Changing an antibody Fv against a Sphingomonas VRR-NUC domain

Target, a VRR-NUC domain-containing protein from Sphingomonas: MRPEDALQASVAAYLDVALPSASWWTATANGAFLGGDVKRRAIQSRRMKAAGVKNGTPDILIVWDGRLFAVELKTAKGKLTESQKDASDAIVGAGGGWTVARSIDDVSAFLRAHNVPVRA

Starting antibody Fv: VH: QVQLVESGPALVKPTQTLTLTCSFSGFSLSDGVIILSWIRQPPGKALEWLALILTDDQKFYSSSLKTRLTISKDTSKSQVVLTMTNMDPVDTATYYCARISEPRSPRSLPIDLWGRGTLVTVSS VL: QPVLTQPPSASGTPGQRVTISCSGSSSLSDNSAISWYQQVPGTAPKLLIYGDSNRPSGVPDRFSGSKSATSASLAISGLQSEDEADYYCAALYWDGGLGVVFGGGTKLTVL

Backbone model:
């Protein structure tokens, strides 16, 4: 299990208990297991891109009150890729929120800063 | 078999520090475990939540007991440890280790496995 | 910390239907999934209902759960003597920290 997968499970538990009922969220399938060897995975990845799946898609997408709030999960040494920076610019430019989070508290602070009515 | 087993002293004197170890077997933290938690129950009384640790090592504590509690885990030993300082006779209880695994439905995070519990008596 | 309130006791005779309520503060109950635990005296609790209304494998279908906006209910139909136990509702919550809250428990007596 990658360290970011454990962080994502923690954030998922938080969102399940804290988000208002009139919201929706999902984890994205970034780096989802694409069975088979390296060559088979490369073919599958190209097919997903042709279907519109983008590099740099944030790990978590949250919708509330008609706005999108996106969260990129990083552990201590994680750096943003160029495609993640591009996604951030596009989301913010379209009126959404975007942040990097390394803890449940980071996600909570982000949502509160955008006036999402999270519990507590 | 899948189980949680609590171990530690049965008797503690007032002011001493209690250390409890929960050993888990038949599963690993990568098997969809989200949370490991400690819960206690004084004789004849209700369940009281104490602390939890997430698999990414984030930790949370009961607000009334926060200054006395420390939770940690050792993945290589398949253990979760609770330390509770400054024990008092009112802390006499059965202490349970508990597991919360990957949700089986949205927003459903139940305790799906309990240890058998260990009685800790705090007495002079 | 949020509060879950249960009646301290309930009773019934074999074959009857008994319900046990669990009510919470408005900050907890609208979206929080309620779980129920059965504790036979001298034993550890056991999961009885999760996600408000789902039964894990091995729990008889005479146990059922439901939830309205701020209240949850456990129902036991066809009451049997082995149902005599303590019953707890519980939820995971966030109030600046992640935590678990239990109701005060209901002692069910089978007469």
């Amino acid at each position: 299990m990658r360290p970011e997968d454990a962080l994502q499970a923690s954030v998922a538990a938080y969102l399940d208990v804290a988000l208002p009922s009139a919201s929706w969220w999902t984890a994205t399938a970034n780096g989802a297991f694409l069975g088979g060897d390296v060559k088979r995975r490369a073919i599958q990845s190209r097919r997903m891109k042709a279907a519109g799946v983008k590099n740099g898609t944030p790990d978590i997408l949250i919708v509330w009150d008609g706005r999108l709030f996106a969260v990129e999960l990083k552990t201590a040494k994680g750096k943003l890729t160029e495609s993640q920076k591009d996604a951030s610019d596009a989301i913010v430019g379209a009126g959404g929120g975007w942040t990097v989070a390394r803890s449940i508290d980071d996600v909570s602070a982000f949502l509160r800063a955008h006036n999402v009515p999270v519990r507590a | 078999q899948v189980q949680l087993v609590e171990s530690g002293p049965a008797l503690v004197k007032p002011t001493q520090t209690l250390t409890l170890t929960c050993s888990f077997s038949g599963f690993s933290l990568s098997d969809g475990v989200i949370i490991l938690s400690w819960i206690r129950q004084p004789p004849g009384k209700a369940l009281e939540w104490l602390a939890l640790i997430l698999t990414d090592d984030q930790k949370f504590y009961s607000s009334s007991l926060k200054t006395r509690l420390t939770i940690s885990k050792d993945t290589s030993k398949s253990q979760v440890v609770l330390t509770m300082t400054n024990m008092d006779p009112v802390d006499t209880a059965t202490y349970y280790c508990a597991r919360i695994s990957e949700p089986r439905s949205p927003r459903s995070l139940p305790i799906d496995l309990w240890g058998r519990g260990t009685l800790v008596t705090v007495s002079s | 910390q949020p509060v879950l309130t249960q009646p301290p006791s309930a009773s019934g005779t074999p074959g009857q239907r008994v319900t046990i309520s669990c009510s919470g503060s408005s900050s907890l109950s609208d979206n929080s999934a309620i779980s129920w635990y059965q504790q036979v005296p001298g034993t550890a609790p056991k999961l009885l209902i999760y996600g408000d209304s789902n039964r894990p494998s091995g729990v008889p279908d005479r146990f059922s759960g439901s939830k309205s906006a701020t209240s949850a209910s456990l129902a036991i139909s066809g009451l049997q003597s082995e149902d005599e136990a303590d019953y707890y509702c519980a939820a995971l919550y966030w109030d600046g920290g992640l935590g678990v809250v239990f109701g005060g428990g209901t002692k069910l007596t089978v007469l």

The site centres on the target helix running through Ala6 to Ala18, with Ile104 on another helix and loop residues such as Ser21 and Arg119 nearby. Binder residues are marked VH or VL and numbered sequentially along each chain; unmarked residues are the target's. Nothing here is measured in a lab: structures and outcomes alike are computer predictions. Each variant is built from the running best and compared with it.

1. Q: Is predicted binding lower or higher after VL Leu92Gln? A: Much lower. In the starting design, this CDR-L3 leucine rests against target Val17, a natural hydrophobic pairing. With glutamine, the complex cannot be modelled with confidence, so there are no new contacts to read. A polar amide is probably a poor partner for valine. The starting design remains the running best.

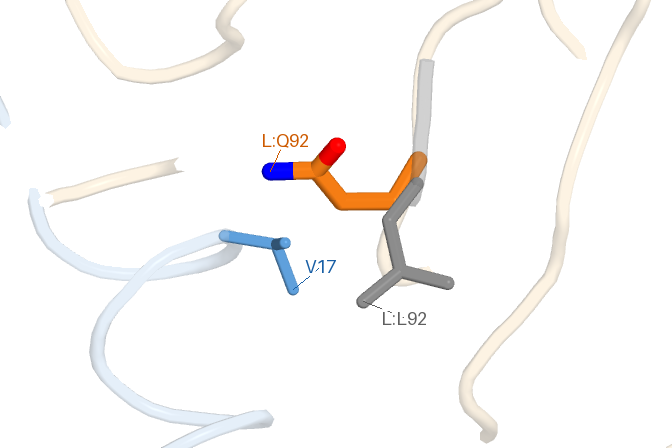
VL Leu92Gln beside target Val17, overlaid on the earlier pose, with the old side chain gray, the new one orange and target residues blue. Dashes in these pictures mark polar contacts in a single prediction; the text goes by what most predictions agree on, which may be fewer bonds.

2. Q: Does VL Leu92Asp affect how the binder is predicted to bind? A: It seems to: binding weakens sharply. The same leucine on Val17 gives way to a short, charged side chain, and again no reliable arrangement emerges. Shielding a carboxylate from water beside a nonpolar residue is costly, which may explain the result. Leucine stays.

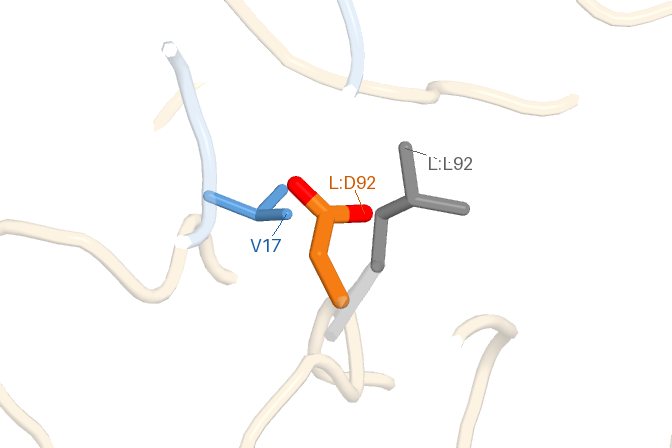
VL Leu92Asp and target Val17, with the variant placed on the earlier pose.

3. Q: If we introduce VL Leu98Gln, should we expect the binder to improve? A: No, expect a steep decline. This CDR-L3 leucine only grazes Val17, yet its replacement leaves the binding mode uncertain. So light a contact hardly explains the loss; the leucine may help hold its own loop in shape. The change is dropped.

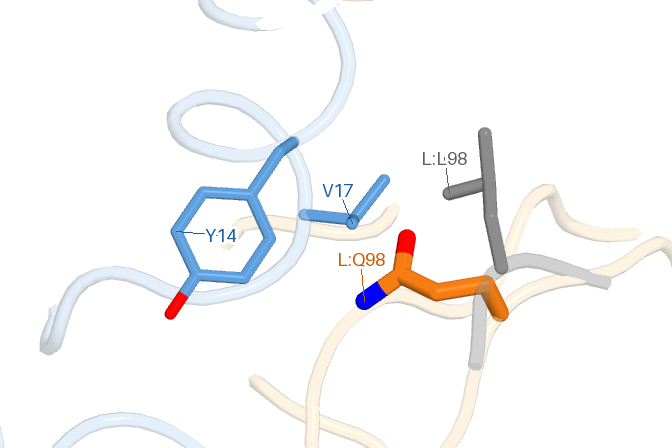
VL Leu98Gln near target Tyr14 and Val17, overlaid on the earlier pose.

4. Q: How does VH Asp56Phe alter predicted recognition of the target? A: Recognition worsens greatly. The CDR-H2 aspartate lies against Ala6 and Leu7 and hydrogen-bonds to Ser10. The phenylalanine variant has no dependable placement on the target. Its ring cannot accept that hydrogen bond and may be too bulky so close to the helix. Aspartate is kept.

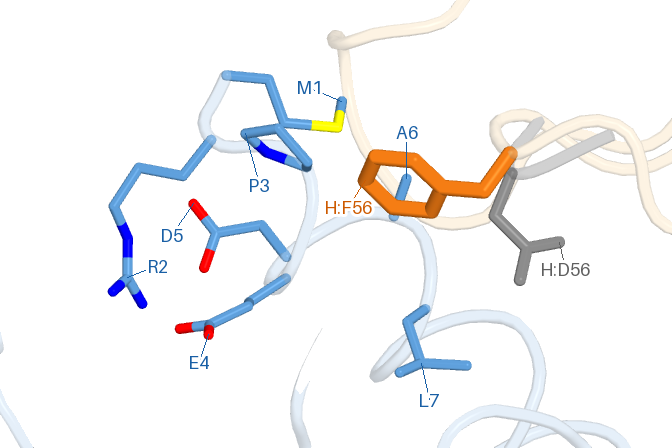
VH Asp56Phe by the target stretch from Met1 to Leu7, overlaid on the earlier pose.

5. Q: Is modelled binding lower or higher after VH Leu54Phe? A: Higher. This CDR-H2 leucine contacts Ser10 and Ile104. The phenylalanine sits against Ser10, and VH Gln58 gains a hydrogen bond to that serine. Meanwhile, VL Ser27 loses its backbone bond to Arg119, VL Asn31 leaves Ser21 and VL Leu92 eases away from Val17. A flat ring may cover the helix's small side chains better, though the mixed contact changes leave the cause uncertain. This variant becomes the running best.

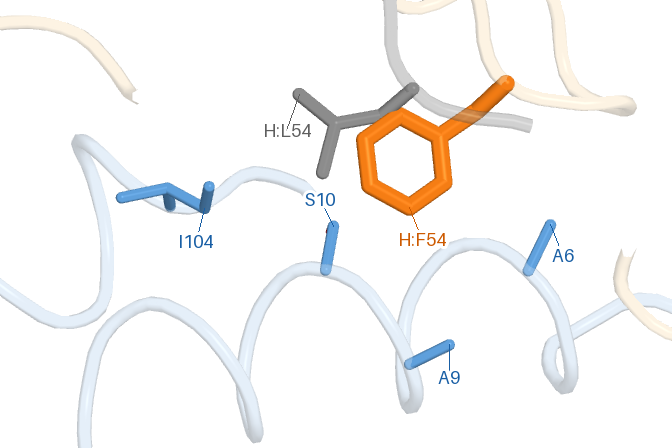
VH Leu54Phe among target Ala6, Ala9, Ser10 and Ile104.

6. Q: Does VH Gln58Tyr make a difference to predicted binding? A: It seems to: binding weakens. The CDR-H2 glutamine hydrogen-bonds to Ser10. Tyrosine lies against Leu7, Ser10 and Ile104 without making that bond, while VL Trp94 picks up Val17. The added packing apparently does not repay the lost polar contact, and glutamine stays.

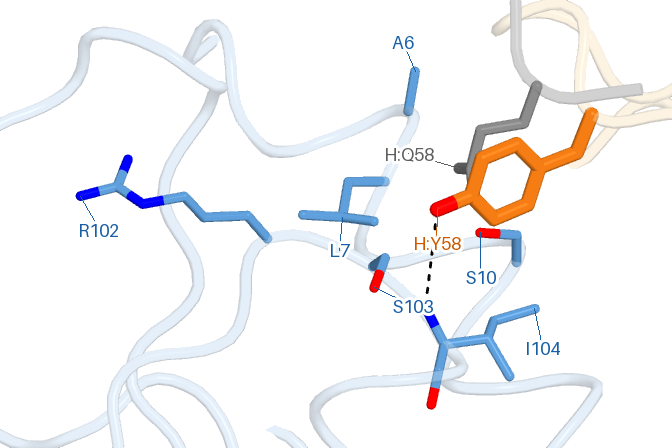
VH Gln58Tyr with target residues including Leu7, Ser10 and Ile104.

7. Q: Should we expect VL Ser29Asp to improve the binder? A: No, expect a large decline. In the running best, this CDR-L1 serine touches Val17. Aspartate instead meets Arg119 and forms a salt bridge. That looks attractive, so the contacts do not readily explain the drop. Perhaps an exposed ion pair is worth less than the fit at Val17. Serine is retained.

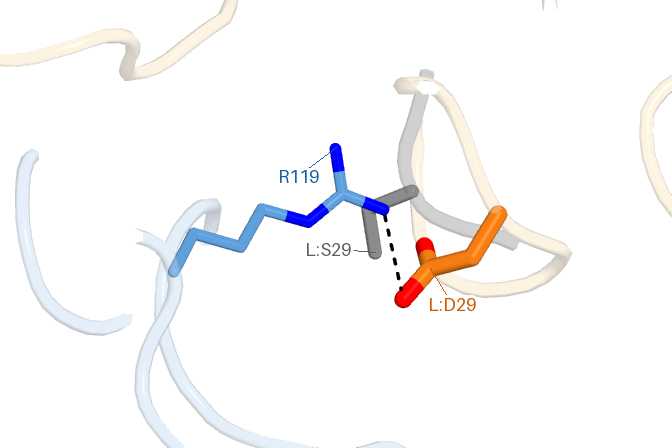
VL Ser29Asp and target Arg119, with the earlier binder laid onto the new pose.

8. Q: What does VH Phe60Leu do to modelled recognition? A: Recognition becomes much worse. The CDR-H2 phenylalanine leans on Ile104, whereas leucine keeps no consistent contact with the target. VL Trp94 gains a hydrogen bond to the Arg119 backbone, but that does not rescue the variant. Hydrophobicity alone seems insufficient here, and the ring's reach probably matters. Phenylalanine stays.

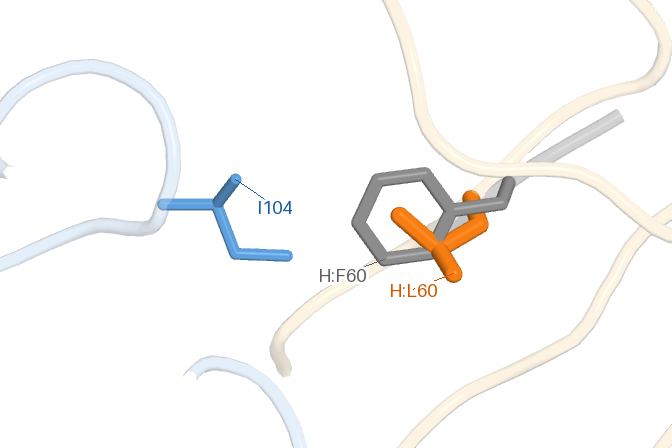
VH Phe60Leu beside target Ile104.

9. Q: Is predicted binding lower or higher after VH Gln58Ile? A: Lower. Glutamine's hydrogen bond to Ser10 disappears, and the shorter, branched isoleucine only brushes Ala6 and Ser10. Elsewhere, VL Ser27 regains its backbone bond to Arg119, and VL Ser29 touches that arginine. As with tyrosine, losing the Ser10 bond is a plausible cause. The running best is unchanged.

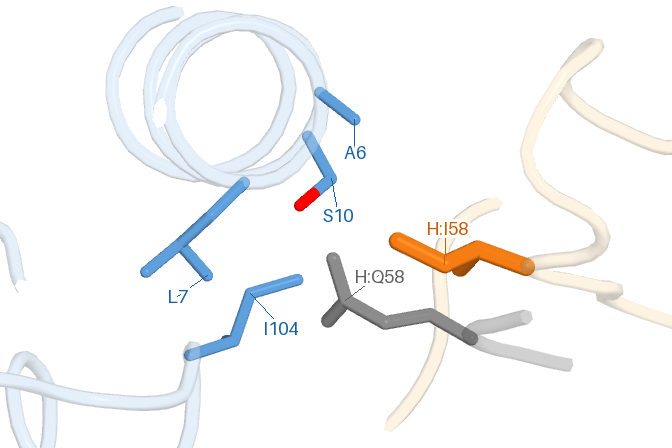
VH Gln58Ile near target Ala6, Leu7, Ser10 and Ile104.

10. Q: Does VH Gln58Met affect the binding we expect? A: It seems to: binding weakens. Methionine resembles glutamine in length and flexibility, and it reaches Ser10 and Ile104, but the hydrogen bond to Ser10 is gone. VH Phe60 also loses Ile104, while VL Ser27 bonds to Arg119 through its backbone. Together with tyrosine and isoleucine, this suggests that the amide matters more than simply filling the space. Glutamine is kept.

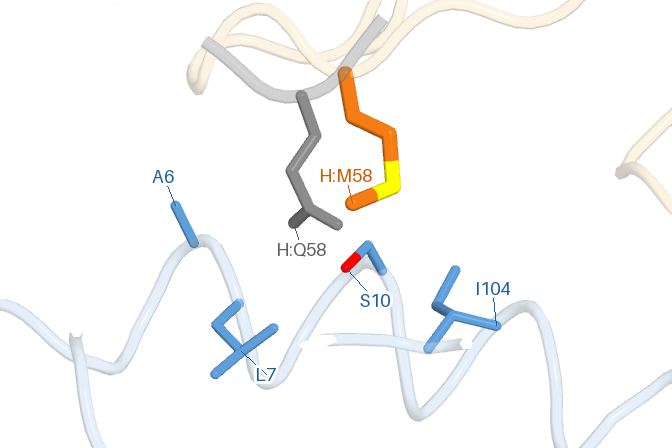
VH Gln58Met near target Ala6, Leu7, Ser10 and Ile104.

11. Q: If we introduce VH Phe54Ile, should we expect an improvement? A: No, expect a severe decline. The ring resting on Ser10 is removed, and the modelled complex no longer settles into a trustworthy arrangement. Isoleucine is still hydrophobic, but it branches close to the backbone and offers no flat face, so shape may be the problem. Phenylalanine remains.

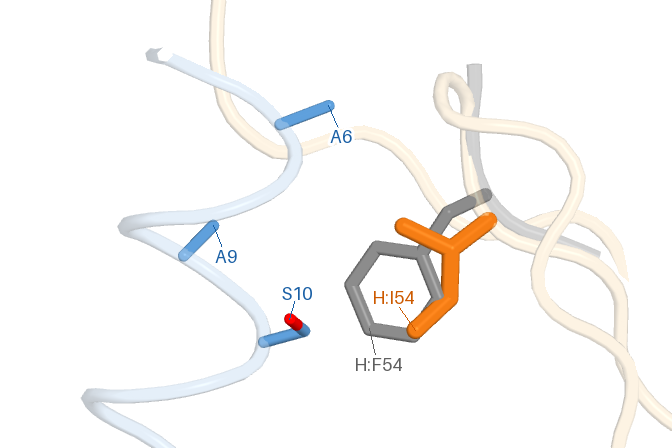
VH Phe54Ile by target Ala6, Ala9 and Ser10, overlaid on the earlier pose.

12. Q: How does VH Glu102Gln alter predicted recognition? A: Recognition improves. The CDR-H3 glutamate has no lasting target contact, whereas glutamine hydrogen-bonds to Asp16. Swapping acid for amide keeps the size, supplies a hydrogen-bond donor and probably relieves repulsion from that aspartate. VL Asn31 also bonds to the Leu19 backbone and returns to Ser21, and VL Trp94 bonds to the Arg119 backbone. This variant becomes the running best, with VH Phe54 carried forward.

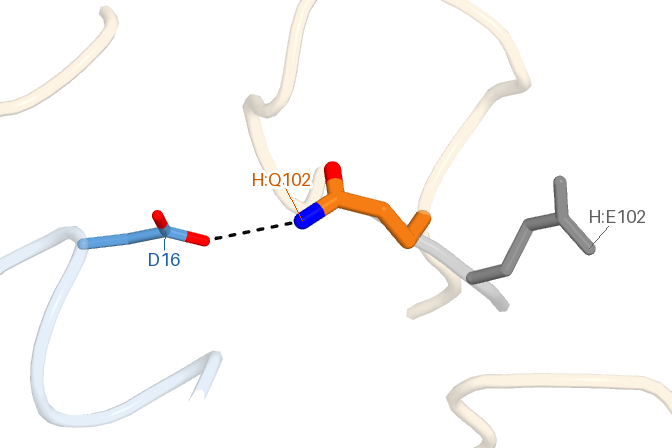
VH Glu102Gln and target Asp16, with the earlier binder laid onto the new pose.

13. Q: Is computed binding lower or higher after VH Phe54Arg? A: Far lower. In the running best, the ring now covers Ser10, Ala13 and Ile104. Arginine keeps Ala13 and forms a salt bridge with Asp16, but the binder shifts. VH Thr55 loses Ala6, and VH Asp56 loses Ala6 and Leu7. VH Gln58 moves onto Ala9 and bonds to its backbone, while VH Arg107 makes a backbone-to-backbone bond with Ser21. These new bonds appear not to compensate for unseating CDR-H2, and the change is discarded.

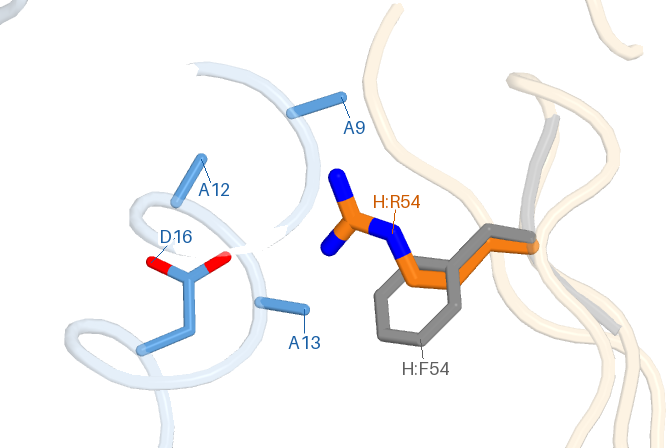
VH Phe54Arg with target Ala9, Ala12, Ala13 and Asp16, the earlier binder laid onto the new pose.

14. Q: Does VL Leu92Trp affect modelled binding? A: It seems to: binding weakens. Leucine now only skims Val17, and tryptophan does no more. Elsewhere, VH Thr55 loses Ala6, and Asp16 loses both its hydrogen bond with VH Gln102 and its salt bridge with VH Arg107. The large ring may nudge the heavy chain out of place. Counting the glutamine and aspartate variants, this position seems to prefer a moderately sized nonpolar side chain. Leucine stays.

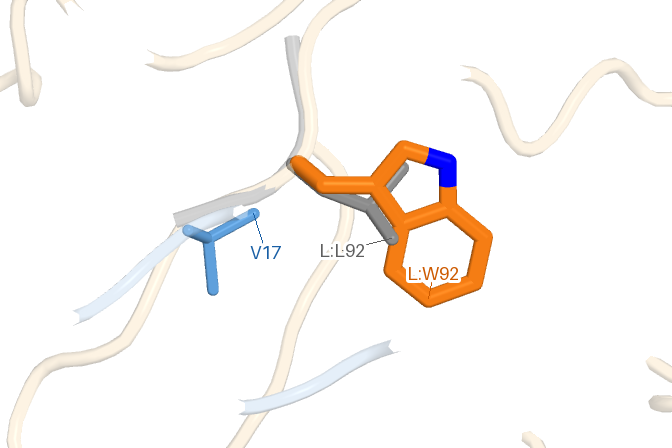
VL Leu92Trp beside target Val17.

15. Q: Should we expect VH Arg107Tyr to improve the binder? A: No, expect a major decline. The CDR-H3 arginine lies against Asp16 and Trp25 and forms a salt bridge with the aspartate. Tyrosine touches Ala12 and Asp16 but gives up Trp25 and the charge pairing. VH Gln102 loses its bond to Asp16 too, although VL Leu28 gains a backbone bond to Arg119. Leaving the aspartate without these polar partners probably accounts for the drop. Arginine is retained.

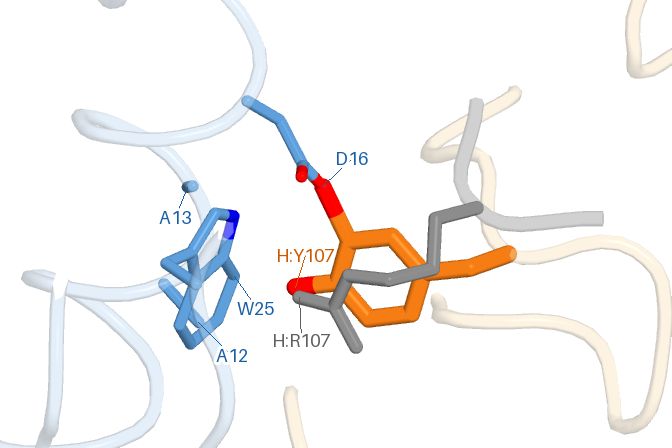
VH Arg107Tyr among target Ala12, Ala13, Asp16 and Trp25.

The best design overall is variant 12, carrying VH Leu54Phe and VH Glu102Gln. It is predicted to bind far better than the starting design, although confidence in its modelled interface is only moderate.

Final Fv: VH: QVQLVESGPALVKPTQTLTLTCSFSGFSLSDGVIILSWIRQPPGKALEWLALIFTDDQKFYSSSLKTRLTISKDTSKSQVVLTMTNMDPVDTATYYCARISQPRSPRSLPIDLWGRGTLVTVSS VL: QPVLTQPPSASGTPGQRVTISCSGSSSLSDNSAISWYQQVPGTAPKLLIYGDSNRPSGVPDRFSGSKSATSASLAISGLQSEDEADYYCAALYWDGGLGVVFGGGTKLTVL

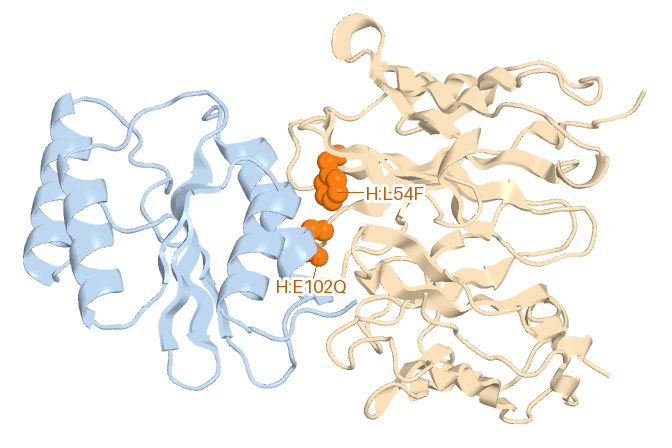
The whole final complex, with the target pale blue, the binder pale orange and the side chains that differ from the start as orange spheres.

What does this target want from a binder? Around Ser10 and Ile104, the predictions favor phenylalanine at VH 54 and VH 60, with hydrogen bonds to Ser10 from VH Asp56 and VH Gln58. That glutamine also bonds to the Ile104 backbone. At Asp16, they favor a neutral donor, VH Gln102, alongside a positive charge, VH Arg107. Near Val17, they favor leucine at VL 92 and VL 98 and serine at VL 29. VL Trp94 spans Tyr14, Ala18, Ile104, Ser108 and Arg119 in the final model, but no variant tests it.

The predictions argue against an acid near Asp16, polar or oversized replacements beside Val17, smaller aliphatic side chains in place of the CDR-H2 rings, and trading the Ser10 hydrogen bonds for packing. They also caution against giving up a close fit for a salt bridge, since new ion pairs with Arg119 and Asp16 both accompany large predicted losses.